# Shaping a nanobody against a DUF4160 protein

The target is a bacterial DUF4160 domain-containing protein.

Target sequence: MPKISEFFGIRIFMYWNDHNPPHFHAEYNDLKALISIQDGVVIEGMLPNRQLKLVLAWCEIHKSELMENWLIAEQHGEIHKIKPLQ

Starting nanobody: QVQLVESGGGMVQPGGSLRLSCAASGFTDGIYFMSWVRRAPGKGPEWVSDILVQYGITYYADSVKGRFTISRDNAKNTLYLQMNSLKPEDTALYYCVKDDVTGEESLESWGQGTQVTVSS

This is the structural model for those sequences.
């Protein structure tokens, strides 16, 4: 399970062979959420409000890199790490 | 020590405008939110708006969306809230809040507040 970024206790993952709109997974403590890359919204699950705002900001900043990783994952390529919020 | 001083409050008629300011000092480096939070008479605190300072990304409560604008002048280290189309429901004590997201514990720093009164 490739971790593609991590910041402020939030871990970001992207899986191979996922279906439906391009997305990534965000985890904070015992909470998990799926985030639509293109729409910048929660598809499934939840995060605390503060952590969600950070994740959505990071998604907006790195939208192109996230979409590139999604396309790479569809072709079973090597997914790249993305710069964390700093 | 973080110091936050709000100003720009006052009395205004419905439909009017005000611009709040928050002078900030004593910050360390890092990523942080600056926020406006308001407390109406007899009610608990209500979040109004955030800005993620380093990136300029803003968020608004539904009740103020389209009427209020949060901004920051980095050179002056000053946070602003432009409030347009004010309603009696906007009457509250408005606080400037800094929330440091780099530490494990909550590091919220609050100003003293500035009063906004909207009445005819």
């Amino acid at each position: 399970m490739p971790k593609i970024s991590e910041f402020f206790g939030i871990r970001i993952f992207m899986y191979w062979n996922d279906h439906n709109p391009p997305h990534f997974h965000a985890e904070y403590n015992d909470l998990k959420a799926l985030i639509s890359i293109q729409d910048g919204v929660v598809i499934e699950g939840m995060l605390p409000n503060r952590q969600l705002k950070l994740v959505l900001a990071w998604c907006e900043i790195h939208k192109s890199e996230l979409m590139e990783n999604w396309l790479i994952a569809e072709q079973h390529g090597e997914i790249h790490k993305i710069k964390p919020l700093q | 020590q973080v110091q936050l001083v709000e100003s720009g409050g006052g009395m205004v008629q419905p439909g009017g405008s005000l611009r709040l300011s928050c002078a900030a000092s004593g910050f360390t480096d890092g990523i942080y939110f600056m926020s406006w939070v308001r407390r109406a008479p007899g009610k608990g605190p209500e979040w109004v708006s955030d800005i993620l300072v380093q990136y300029g990304i803003t968020y608004y409560a539904d009740s103020v969306k389209g009427r209020f604008t949060i901004s920051r002048d980095n050179a002056k280290n000053t946070l602003y809230l432009q409030m347009n189309s004010l309603k009696p429901e906007d009457t509250a004590l408005y606080y400037c809040v800094k929330d440091d997201v780099t530490g494990e514990e909550s590091l919220e720093s609050w100003g003293q507040g500035t009063q906004v009164t909207v009445s005819s």

All structures here are computer models, and every binding effect is predicted from them rather than measured.

## CDR3 beside target R50 and L54

Q: How should the V101→E variant rank against the starting design in binding the target?

A: Below it, by prediction. In CDR3, V101 rests against target R50 and L54, whereas the glutamate variant cannot be placed reliably. A charge probably suits that partly hydrophobic spot poorly, despite the nearby arginine. The starting nanobody remains the working design.

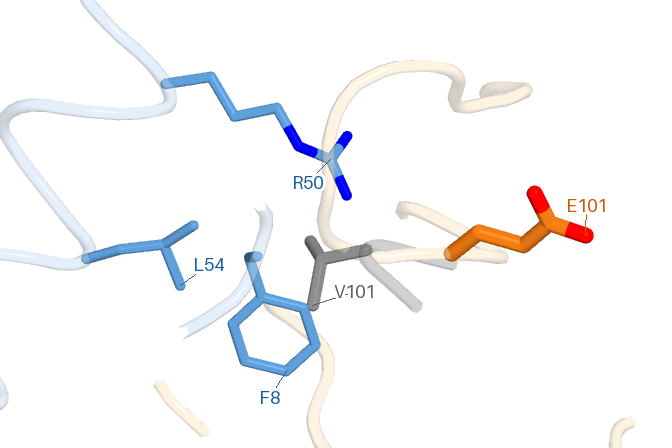
V101→E near target F8, R50 and L54, with the old side chain gray, the new one orange and target residues blue. Each close-up shows one of several predicted models, with close polar atoms joined by dashes; the description keeps to bonds found in a majority of the models.

## CDR2 along the target helix

Q: What does Y55→L do to the binder's affinity?

A: It lowers predicted affinity, so Y55 stays. The tyrosine lies against target I61 and L85 and hydrogen-bonds to the backbone of target Q86. The variant's binding position is uncertain, but losing both ring and hydroxyl is a plausible cause.

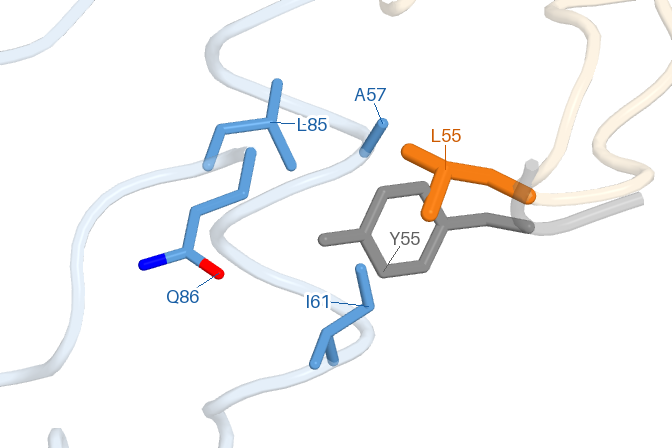
Y55→L with target A57, I61, L85 and Q86.

Q: Does the I57→A variant bind more tightly than the working design?

A: No, it is predicted to bind less tightly and is dropped. Binder I57 covers A57 and I61 on the target helix. No dependable structure emerges with alanine, whose lone methyl is probably too small for this hydrophobic patch.

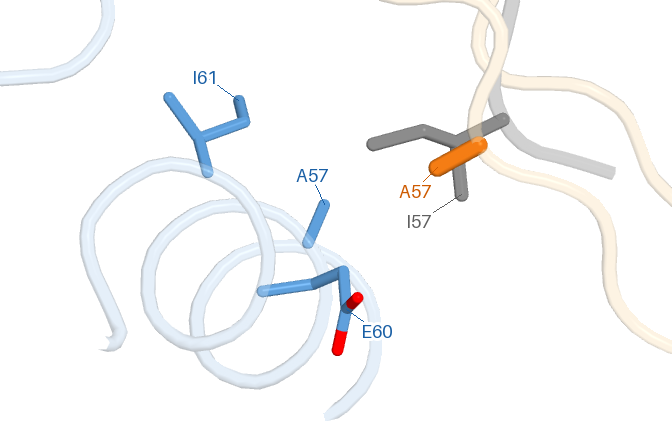
I57→A beside target A57, E60 and I61.

Q: Does I57→F compromise recognition of the target?

A: No, predicted recognition improves. Phenylalanine keeps the contacts with target A57 and I61 and also reaches E60, suggesting that a broad nonpolar ring covers the helix better. F57 joins the working design.

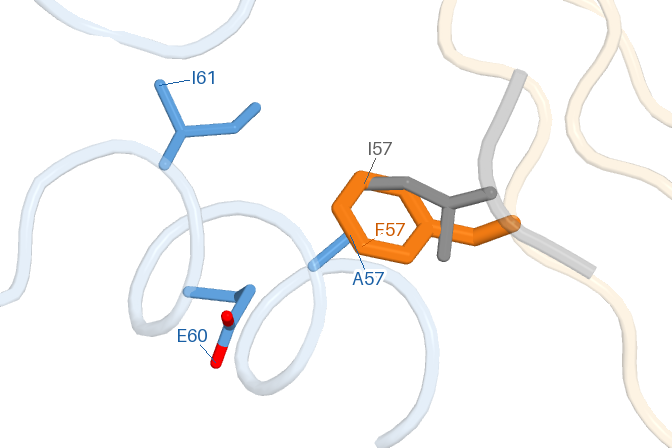
I57→F beside target A57, E60 and I61.

Q: Where should Y59→F rank against the working design?

A: About level in predicted binding, so Y59 stays. Both rings lean on target K53, but phenylalanine gives up the hydrogen bond to its backbone, which therefore seems to add little. Binder V101 also trades contact with target F8 for R50.

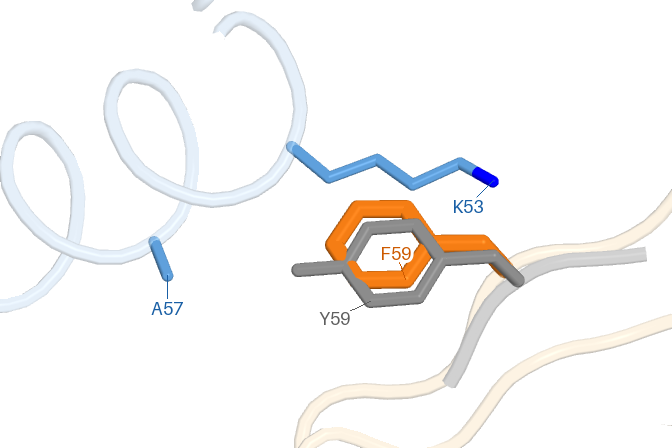
Y59→F next to target K53 and A57.

## CDR1 against the target loops

Q: What does I31→L do to affinity?

A: It raises computed affinity, and L31 is carried forward. Isoleucine touches target F8, L85 and Q86, while leucine here touches only F8 and L85. With no new partner, the gain may reflect a better fit between those hydrophobic loop residues.

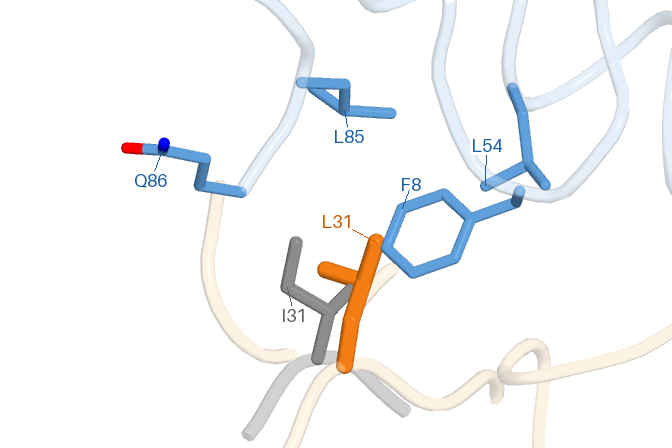
I31→L among target F8, L54, L85 and Q86.

## The edge of CDR3

Q: Does the S106→T variant bind more tightly?

A: No, about as tightly in the model, so S106 stays. Serine only grazes target R50. Threonine, with its extra methyl, makes fuller contact, but this apparently adds little.

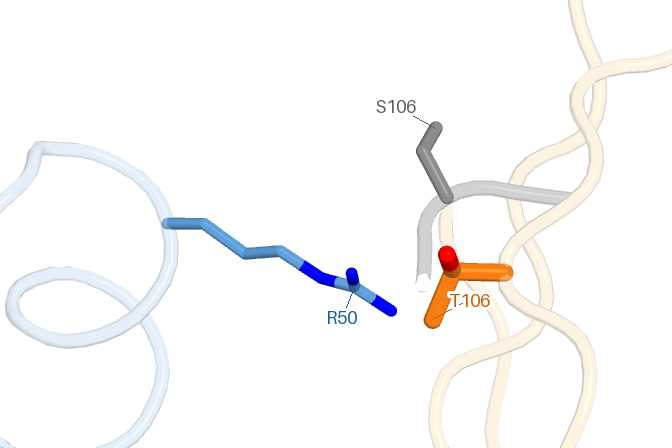
S106→T near target R50, with the old binder laid onto the new pose.

Q: Does E104→Y compromise recognition?

A: No, predicted recognition is essentially unaffected. Neither side chain holds a steady contact with the target in this comparison, so the ring presumably has nothing to grip. E104 is retained.

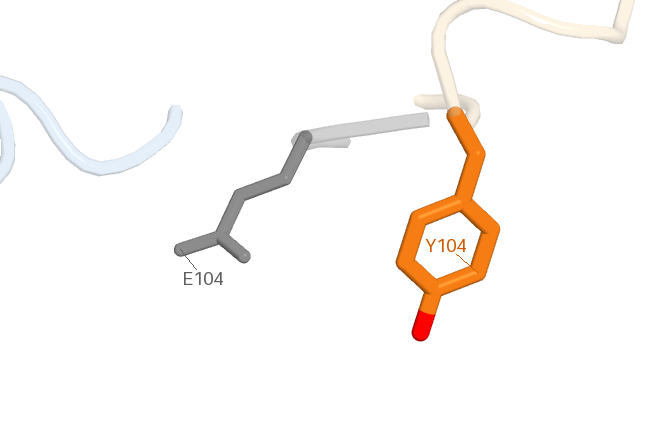
E104→Y, with the old binder laid onto the new pose and no target residue close enough to draw.

## Across CDR2 and CDR3

Q: How should Q54→K rank against the working design?

A: Above it in predicted binding, and K54 is adopted. In CDR2, glutamine hydrogen-bonds to the backbone of target Q86. Lysine keeps that bond and also lies along Q86, which may explain the gain. Because Q86 ends the target chain, its terminal carboxylate might also favor a positive neighbor.

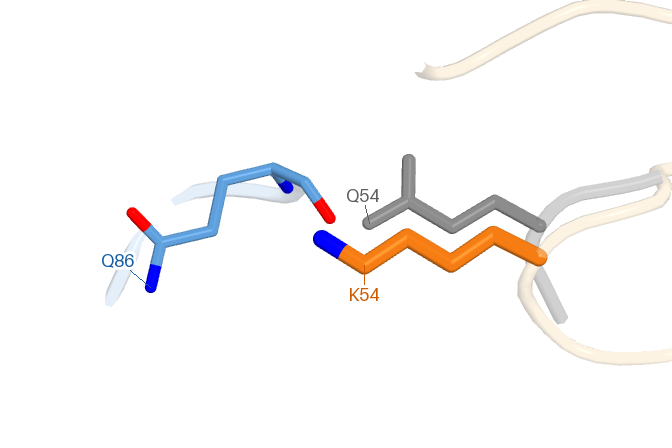
Q54→K beside target Q86.

Q: What does Y59→N/V101→M/E104→D do to affinity?

A: It lowers predicted affinity sharply, and none of the changes is kept. Binder N59 only brushes target K53, without tyrosine's ring contact or hydrogen bond, and binder W47 loses K53 too. At binder position 101, methionine meets target R50 instead of valine's partners F8 and L54. Position 104 has no steady partner either way. Lost packing is the likely cause, though no single change can be blamed.

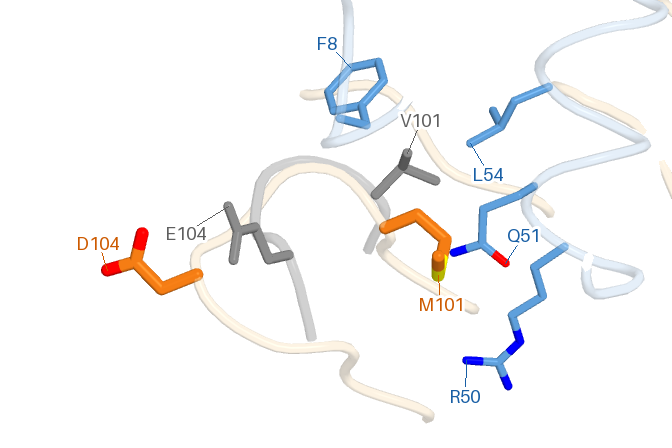
The V101→M/E104→D changes with target F8, R50, Q51 and L54.

Q: Does the L107→H variant bind more tightly than the working design?

A: Yes, it is predicted to, and H107 is kept. Neither residue at this CDR3 position contacts the target steadily, so the contacts do not explain the gain.

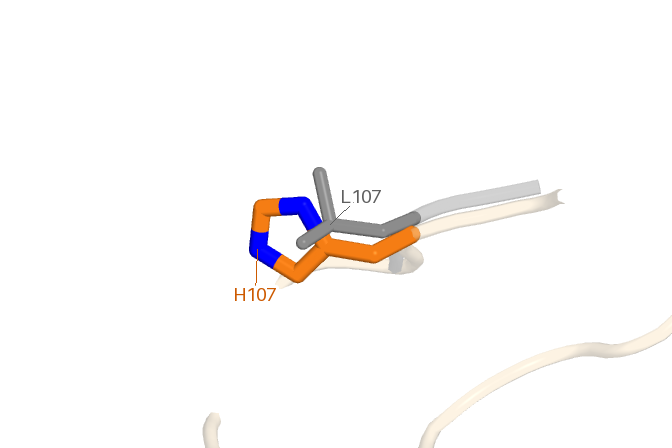
L107→H, with no target residue close enough to draw.

Q: Does F57→Y compromise recognition?

A: Yes, predicted recognition suffers badly, so F57 stays. Both rings meet target A57, E60 and I61, so the contacts alone give no explanation. The added hydroxyl may be crowded, or shielded from water without a hydrogen-bond partner.

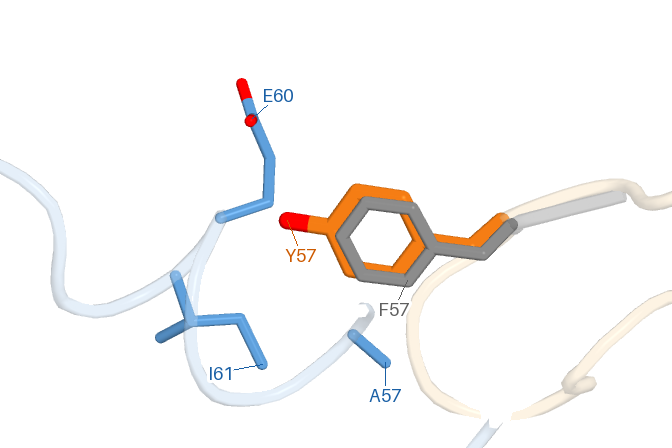
F57→Y against target A57, E60 and I61.

## CDR3 around target F8 and R50

Q: Where should T102→D rank against the working design?

A: Roughly level in computed binding. Here threonine has no steady target partner and aspartate merely skims target F8, so the added charge seems to matter little. T102 remains.

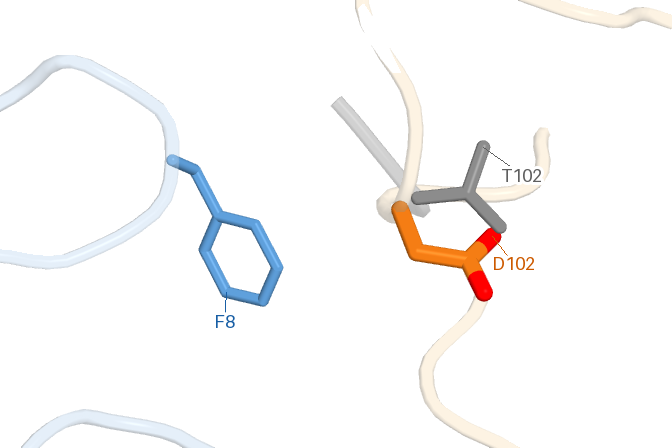
T102→D near target F8.

Q: What does E105→P do to affinity?

A: Nothing meaningful: predicted affinity holds steady, and E105 stays. Proline loses glutamate's faint contact with target R50, while binder T102 settles against target F8. These shifts may be minor or may cancel out.

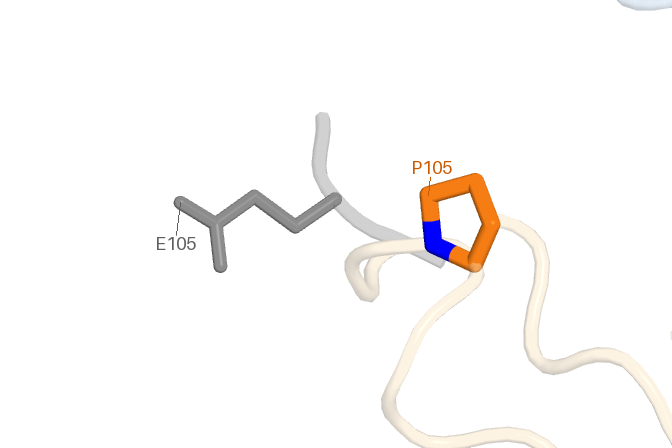
E105→P, with the old binder laid onto the new pose and no target residue near enough to show.

Q: Does the G103→K/E104→G/S106→G variant bind more tightly?

A: Yes, the model favors it, and all three changes enter the working design. Binder positions 103 and 106 lose their light contacts with target F8 and R50, respectively. E104, which in this comparison rests on target G9 and Y28, becomes a glycine that just reaches R50. Meanwhile, binder E105 settles against target R50, and binder W47 loses contact with target K53. The glycines may let the loop take a more suitable shape, but the individual contributions cannot be separated.

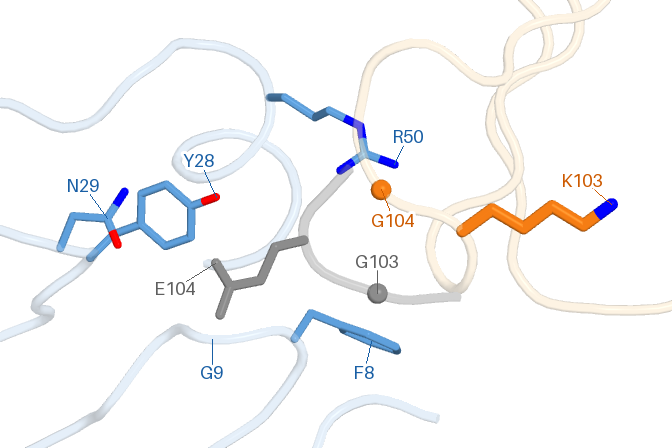
The G103→K/E104→G changes with target F8, G9, Y28, N29 and R50.

## CDR1 between target F8 and L85

Q: Does L31→V compromise recognition?

A: Yes, severely in the prediction, so L31 stays. Leucine now spans target F8, L85 and Q86, while the shorter valine misses L85. Elsewhere, binder L52 gains contact with target L54, but binder D50 and E105 no longer nestle against target K53 and R50, respectively. Valine and isoleucine both branch next to the backbone and both trail leucine, suggesting that shape matters alongside reach.

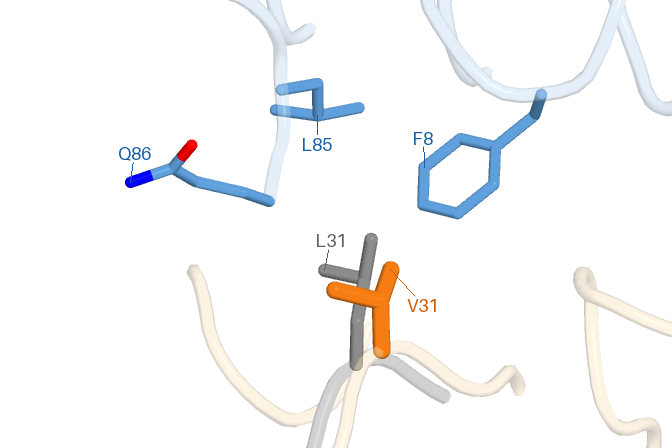
L31→V with target F8, L85 and Q86.

## The whole interface

The best design carries I31→L/Q54→K/I57→F/G103→K/E104→G/S106→G/L107→H. It is predicted to bind far better than the starting nanobody, and its interface is modelled with confidence.

Final sequence: QVQLVESGGGMVQPGGSLRLSCAASGFTDGLYFMSWVRRAPGKGPEWVSDILVKYGFTYYADSVKGRFTISRDNAKNTLYLQMNSLKPEDTALYYCVKDDVTKGEGHESWGQGTQVTVSS

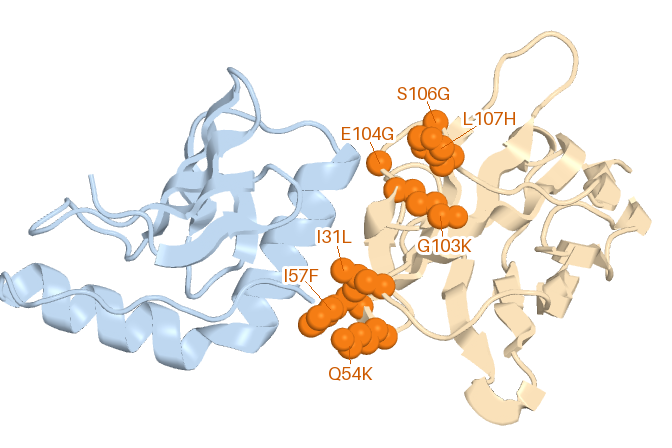
The final complex, with the target pale blue, the binder pale orange and side chains that differ from the start as orange spheres.

The predictions favor closely fitted hydrophobic side chains on the binder: leucine at 31 against target F8 and L85, phenylalanine at 57 over target A57, E60 and I61, and valine at 101 beside target F8 and L54. They also favor tyrosine at 55, covering target I61 and L85, and lysine at 54, with both hydrogen-bonding to the backbone of target Q86.

Acidic binder residues meet the helix's positive charges, with D50 forming a salt bridge to target K53 and D99 to target R50. Binder F33 covers target K53 and L54, and the backbone of binder D100 hydrogen-bonds to R50. None of these was varied, so their value is inferred from the modelled structure. At binder position 59, either tyrosine or phenylalanine serves. CDR3 positions 102 to 107 are more forgiving, and gains there are not tied to any one contact.

The predictions argue against shrinking binder position 57 to alanine or adding a hydroxyl to its ring, placing valine at 31, trading Y55 for leucine, putting glutamate at 101, or combining Y59→N/V101→M/E104→D.